# A helical minibinder for a Dyadobacter integrase

The starting design is a 63-residue minibinder that lays two helices against a site-specific integrase from Dyadobacter, or possibly one domain of that protein. The structures described here are computed, as are the effects on binding, which may be plausible but have not been measured.

Target: MKLEEEPLTKANCYTVEQITSSWGHREFLFEDEVQKLVDTACRSEVIKRASLFSVLTGLRFSDISTLDWSELRGQKGNYYIQFLIDKTGRAEFMPISDQAFGLLGQKGEGRVFKRLKYTQVNYILPEWLKDAEIDKHISFHCFQHTFATLQLLLGTDIVR

Starting binder: MRRILRRMYRITRRNIRRVKREIQRVKESKGDSEEKVKELIRLSRRLSRLQQLAYAIEIFLDQ

Modelled complex:
């Protein structure tokens, strides 16, 4: 039986430029800039992993810094995070890629990203960006913006 | 931009529901278990892509 999905063709009327400009003055990274960060050493391994995890999942710093190994479920090809949801009583699940799961490091107990503090991110991130030769003002929340931008570009059939 | 994003979100949420229903139908169907596993993997990957897109749209629409 064929799956009946509603196409997004009407929703694809925006160009790449329109999508990327929707952030106003907020910065984000293009895919090649993300690759530069991947290829560049960061003096804090935990900050590098947390930053790239945000790029791949869209999670905020507060979500990442409190992520617990007990919330991670699944197996190769089908990893996800199980969130506790609000007073409605429904559990929420967020799928994550195998690549994102691979950033979590060695499985353990408790917090996935131990001793991850925003104050450390504020001075380590600019050093890492400088070493990667990225001339942009990037704060940690820009990684979430990067995720959203890249997902819209991938999830739309945009023709210039 | 926000009007188009809200429309994209509604369409994406509808497609998520359709894929979830199809996953359930395949789980309950008769047939070869190897072919059911292949189809469930394909549908699960599609569901993941749709959920990621919906979340991305939520990020754009969030104030």

The binder's first helix follows the target's N-terminal stretch. Binder M1 and I4 lie against target Y14, I11 rests on E6 and L8, R14 forms a salt bridge with E6, and N15 hydrogen-bonds to the E6 backbone.

From the second helix, binder R46 pairs with target E5, while S48 and Q51 sit on the strand residue P95. Further along, binder L53, Y55, A56, I59 and F60 cover the target helix running from Q144 to L152, with Y55 also reaching G58 and M94, and F60 reaching W23. Each variant is made from the best design so far, the incumbent, and compared with it.

1. R46N with L53V gives a poorer predicted binder. In the starting design, binder R46 makes the salt bridge to target E5 and L53 lies against target L152, both from the second helix. Asparagine gives up the charge, and valine is shorter and less suited to a helix. The variant has no reliable placement on the target, so either loss could be responsible. The starting design remains the incumbent.

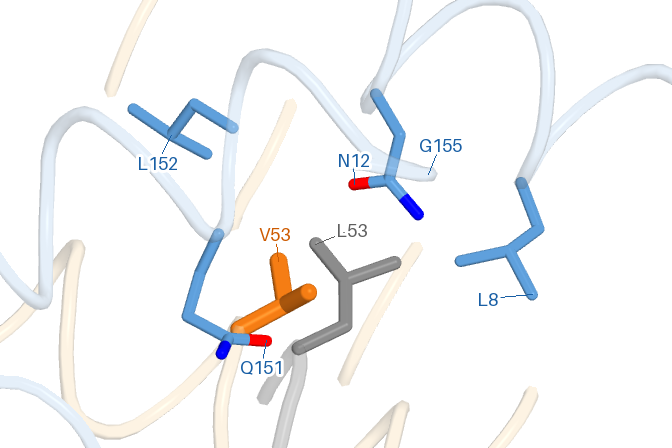
L53V near target L8, Q151 and L152, with the old side chain in gray, the new one in orange and target residues in blue. Here and below, any dashes link polar atoms that lie close in one sampled model; the discussion ignores those that don't recur across predictions.

2. L50F with A56E is strongly disfavored by the calculation. On the binder's second helix, L50 only grazes target E5, whereas A56 sits directly against A148 and Q151. A glutamate would bring bulk and charge into a spot occupied by a methyl group, which is a plausible cause. However, the model cannot dock this variant convincingly, and the phenylalanine may contribute too. Neither substitution is kept.

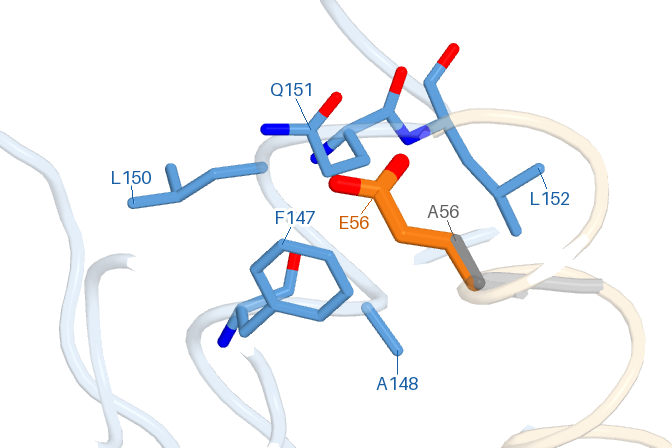
A56E laid onto the earlier design's pose, beside target F147, A148, Q151 and L152.

3. For Q52W, the predicted effect is positive. The binder's glutamine, on the second helix, only brushes target P95, I96, S97, F147 and Q151. Tryptophan settles against P95, I96 and S97 and hydrogen-bonds to the P95 backbone. An indole offers both a broad, flat face and an NH donor, which probably suits the proline ring and its carbonyl better than a flexible amide does. This variant becomes the incumbent.

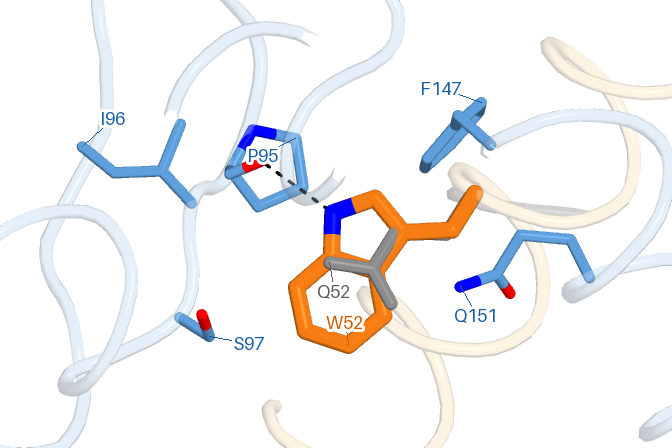
Q52W with target P95, I96, S97, F147 and Q151.

4. A56Y makes a much poorer predicted binder. The alanine fits against target A148 and Q151, and with tyrosine in its place no dependable complex emerges. Because this substitution comes alone, the effect belongs to position 56. The likely explanation is that the binder and target helices approach too closely here to admit a ring, which would also fit the glutamate result. Alanine stays.

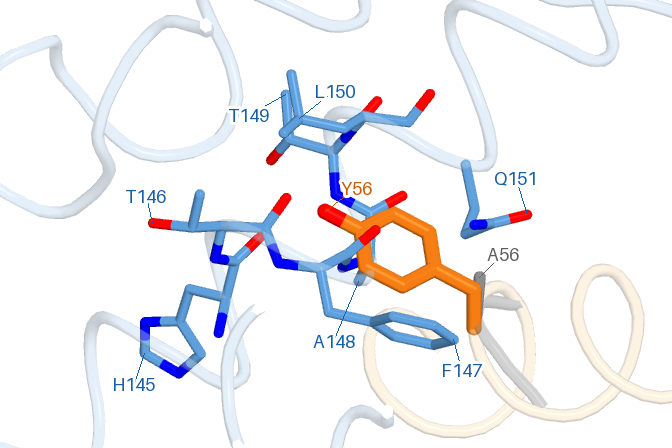
A56Y superimposed on the earlier design's pose, next to target F147, A148 and Q151.

5. The calculation disfavors R46M with Q63M. Binder M46 finds target L3, but the salt bridge to E5 is gone. At the binder's C-terminus, Q63 lies on target W23 and hydrogen-bonds to H145, while M63 holds no lasting contact. The first helix also loosens, losing the M1 hydrogen bond to target Y14 and the contacts of I4 with C13 and R7 with N12. Trading polar interactions for one hydrophobic contact seems a poor exchange, though the two substitutions cannot be separated. The incumbent is unchanged.

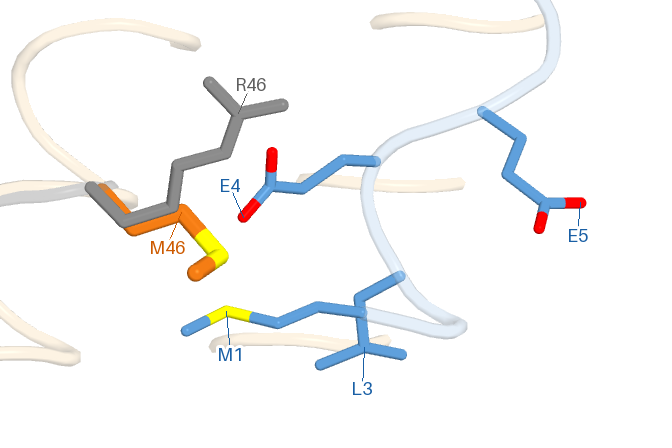
R46M alongside target M1, L3, E4 and E5.

6. F60M has a large negative predicted effect. Near the end of the binder's second helix, F60 lies among target W23, A148, T149 and L152, bridging two target helices. The methionine variant cannot be positioned with confidence. Methionine is also hydrophobic, so the site appears to need more than a greasy side chain, perhaps the flat, rigid shape of the ring. Phenylalanine is retained.

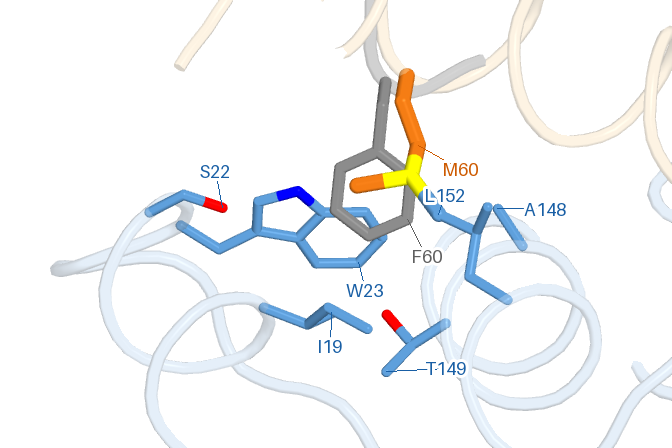
F60M among target I19, S22, W23, A148, T149 and L152.

7. R14P with A56G is heavily disfavored by the calculation. Proline removes the salt bridge from binder R14 to target E6 and interrupts the backbone hydrogen bonding of the first helix. Glycine removes the methyl group that meets target A148 and Q151 and makes the second helix more flexible. Either could account for the lack of a well-defined complex, so this is no clean test of a smaller residue at 56. Both are discarded.

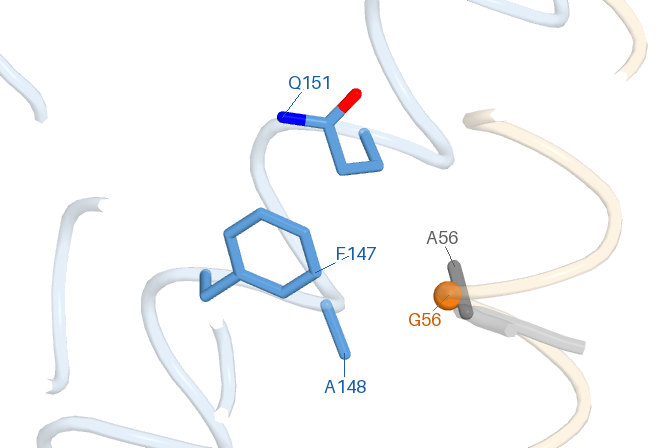
A56G facing target F147, A148 and Q151.

8. With E22H and F60N, the design is a far poorer predicted binder. Binder E22, on the first helix, rests against target L3. Asparagine at 60 puts a small polar amide where the ring meets target W23 and L152. No trustworthy pose is available to inspect. The methionine result makes position 60 the likelier cause, although the histidine is not tested separately. The incumbent stands.

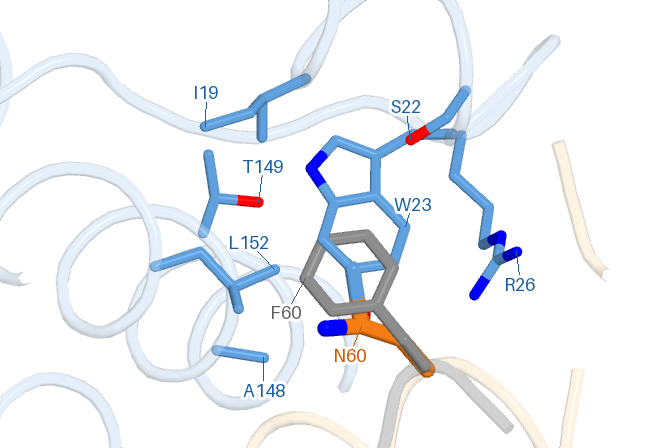
F60N with target I19, S22, W23, A148 and L152.

9. The predicted effect of F60L is negative. Leucine still reaches target W23, A148 and L152 but misses T149. Contacts shift elsewhere as well: binder M8 gains target L152 and W52 gains M94 and F147, while M1 comes away from Y14 and I4 from C13. Leucine costs less than methionine, perhaps because its branched shape fills the site more like a ring, but it is an incomplete substitute and is not adopted.

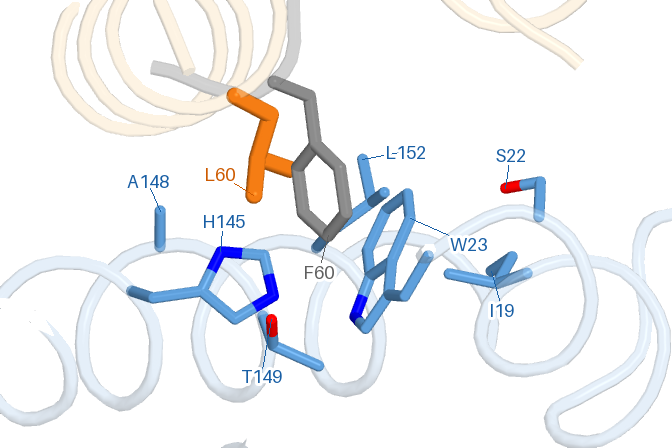
F60L against target W23, A148, T149 and L152.

10. E22Q leaves predicted binding essentially unchanged. The binder's glutamate lies on target L3, whereas the glutamine only skims E4. Far away, binder Q63 picks up a hydrogen bond to target R26. Neither the charge at 22 nor its contact with L3 seems to matter much, and the incumbent keeps its place.

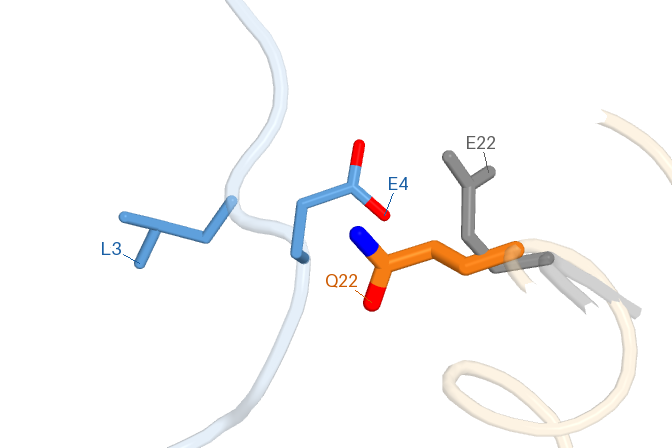
E22Q beside target L3 and E4.

11. L5Y with V19M produces a much poorer predicted binder. Both positions are on the binder's first helix, with L5 against target Y14 and V19 against target L3. Each replacement is larger and could crowd an existing hydrophobic contact. That remains conjecture, since the model does not settle on a binding mode and neither change is tried alone. The pair is dropped.

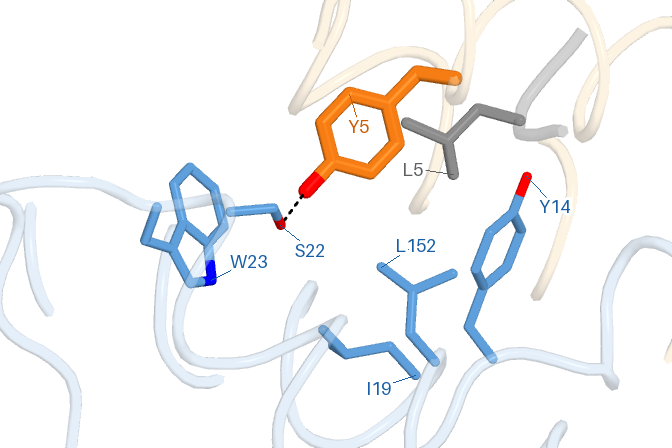
L5Y near target Y14, I19, S22, W23 and L152.

12. I4R with Q51M is favored by the calculation. On the first helix, binder I4 lies against target C13 and Y14. Arginine keeps the Y14 contact and adds a hydrogen bond to the C13 backbone, a natural role for a long side chain with donors at its tip. On the second helix, M51 keeps the glutamine's contact with target P95 and extends to F93, a nonpolar partner well suited to methionine. Binder L5 also gains target L152 and M8 gains Y14, while R7 and I11 leave N12 and E22 leaves L3. The benefit belongs to the pair, and both enter the new incumbent.

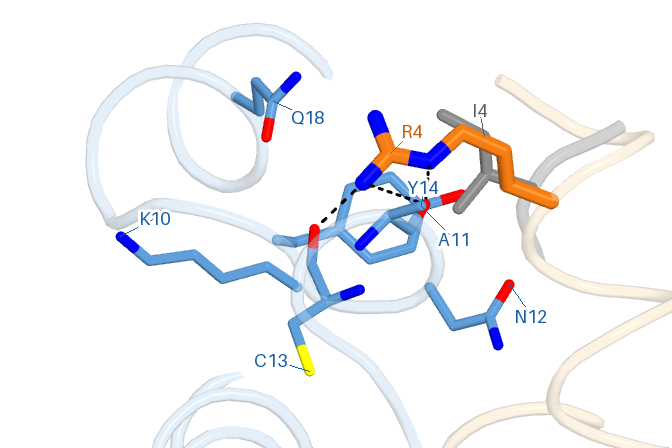
I4R with target K10, A11, N12, C13 and Y14.

13. For F60Y with D62S, the predicted effect is strongly negative. In the incumbent, binder F60 is surrounded by target I19, S22, W23, A148, T149 and L152, while nearby D62 has no persistent partner. The variant's position on the target is uncertain. Tyrosine preserves the ring, but its hydroxyl may be hard to fit or satisfy in this enclosed site. That would agree with the other results at 60, though the serine cannot be excluded as a cause. Neither is carried forward.

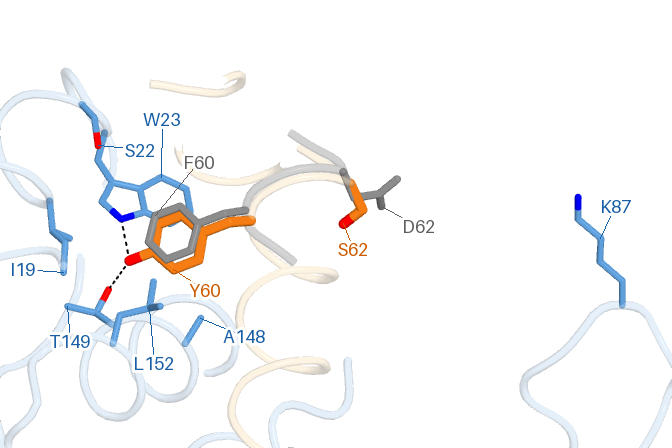
F60Y and D62S, shown with target residues including I19, S22, W23 and L152.

14. The calculation strongly disfavors L5K with E22D. Binder L5 now touches both target Y14 and L152, whereas E22 has no stable contact. No convincing complex is obtained. Lysine would put a charge between two largely nonpolar side chains, and since 22 tolerates glutamine, position 5 is the more likely source. Aspartate is a weak helix former, however, and may add to the damage. The incumbent is retained.

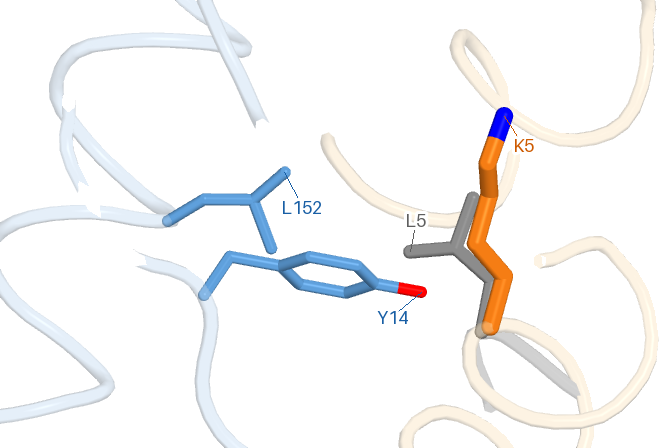
L5K laid onto the earlier design's pose, with target Y14 and L152.

15. E22A with L43E is neutral in the calculation. Binder positions 22, on the first helix, and 43, on the second, make no sustained contact with the target before or after. Removing a charge at one and adding a charge at the other therefore has little to disturb at the interface. The substitutions are not taken up.

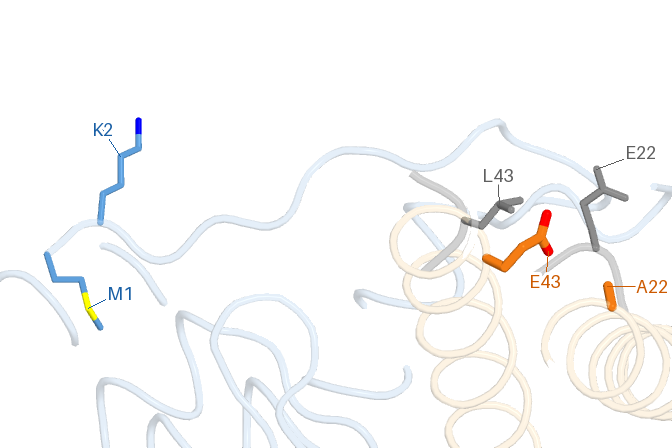
E22A and L43E, with target M1 and K2.

16. Q63N is neither a better nor a poorer predicted binder. The binder's terminal glutamine rests on target W23. The shorter asparagine lies against R26 instead, with a backbone hydrogen bond to it, and binder S44 gains a hydrogen bond to target N78. The chain end seems able to exchange partners without net benefit, so glutamine stays.

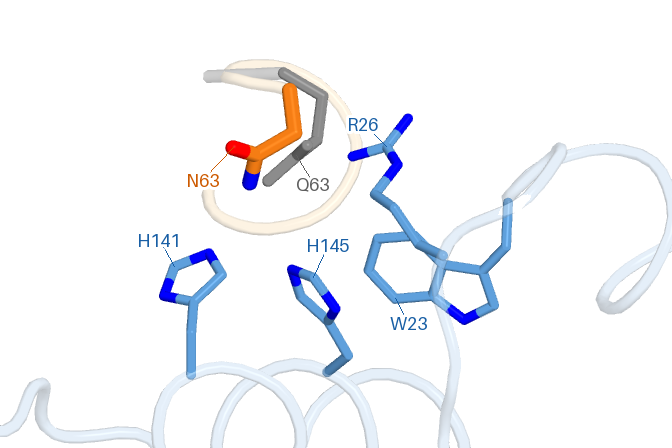
Q63N near target W23, R26, H141 and H145.

17. S48A with Y55K gives a better predicted binder. Both lie on the binder's second helix. Alanine keeps the serine's contact with target P95 and generally stabilizes a helix better. Lysine lacks the tyrosine's hydrogen bond to the target G58 backbone but still lies against G58, M94 and F147, presumably using its aliphatic stem. Binder K20 gains target F93, E22 regains L3 and I59 gains G58, while F60 loses A148 and T149. These mixed changes do not clearly explain the improvement, and neither substitution can be credited alone. The variant becomes the incumbent.

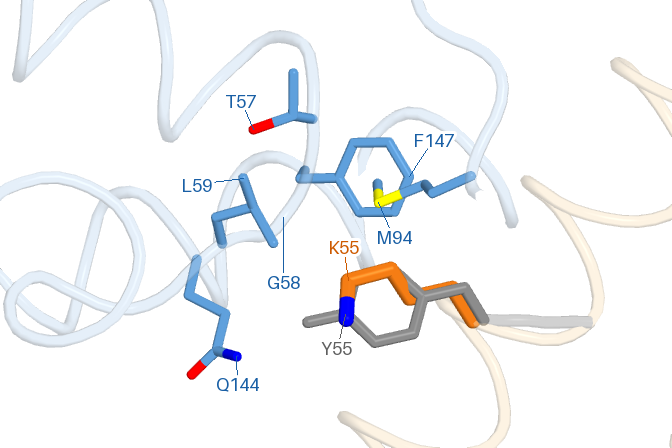
Y55K with target G58, M94, Q144 and F147.

The best design overall carries I4R, S48A, Q51M, Q52W and Y55K. It is a far better predicted binder than the starting design, and its interface is modelled with confidence.

Final binder: MRRRLRRMYRITRRNIRRVKREIQRVKESKGDSEEKVKELIRLSRRLARLMWLAKAIEIFLDQ

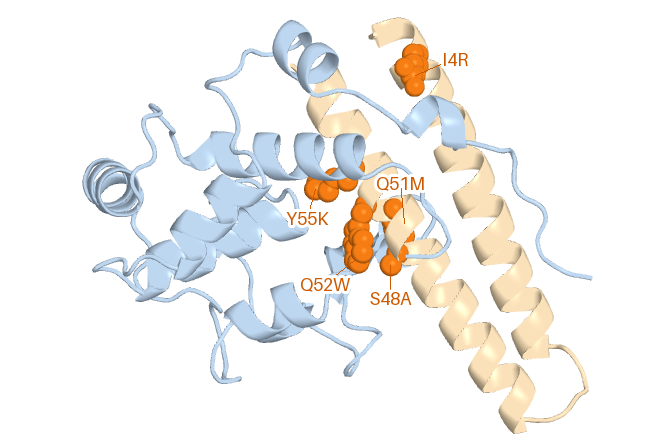
The whole final complex, with the target in pale blue, the binder in pale orange and the side chains that differ from the start as orange spheres.

For this target, the predictions favor a close fit between the binder's second helix and the target surface from Q144 to L152. Binder position 56 does best as alanine against target A148 and Q151, and bulk there should be avoided. Position 60 prefers phenylalanine against target I19, S22, W23 and L152, since even leucine and methionine fall short. Between them, binder I59 covers target F147 and A148.

The target surface from F93 to S97 rewards fuller coverage. Tryptophan at binder 52, combining packing with a backbone hydrogen bond, is the one substitution favored on its own. Methionine at 51, alanine at 48 and lysine at 55 are supported as parts of pairs, and the lysine shows that 55 need not be aromatic.

Along the target's N-terminal stretch, the predictions favor arginine at binder 4, also introduced in a pair, which in the final model hydrogen-bonds to Y14 and the backbone of K10, A11 and C13. They also support keeping leucine at 5 against target Y14 and L152, and the salt bridges from binder R14 and R46 to target E6 and E5, although all three were changed only alongside other positions. Proline and glycine within the helices are best treated with caution. Binder positions 22, 43 and 63 accept some substitutions, but none of those tried offers a predicted gain.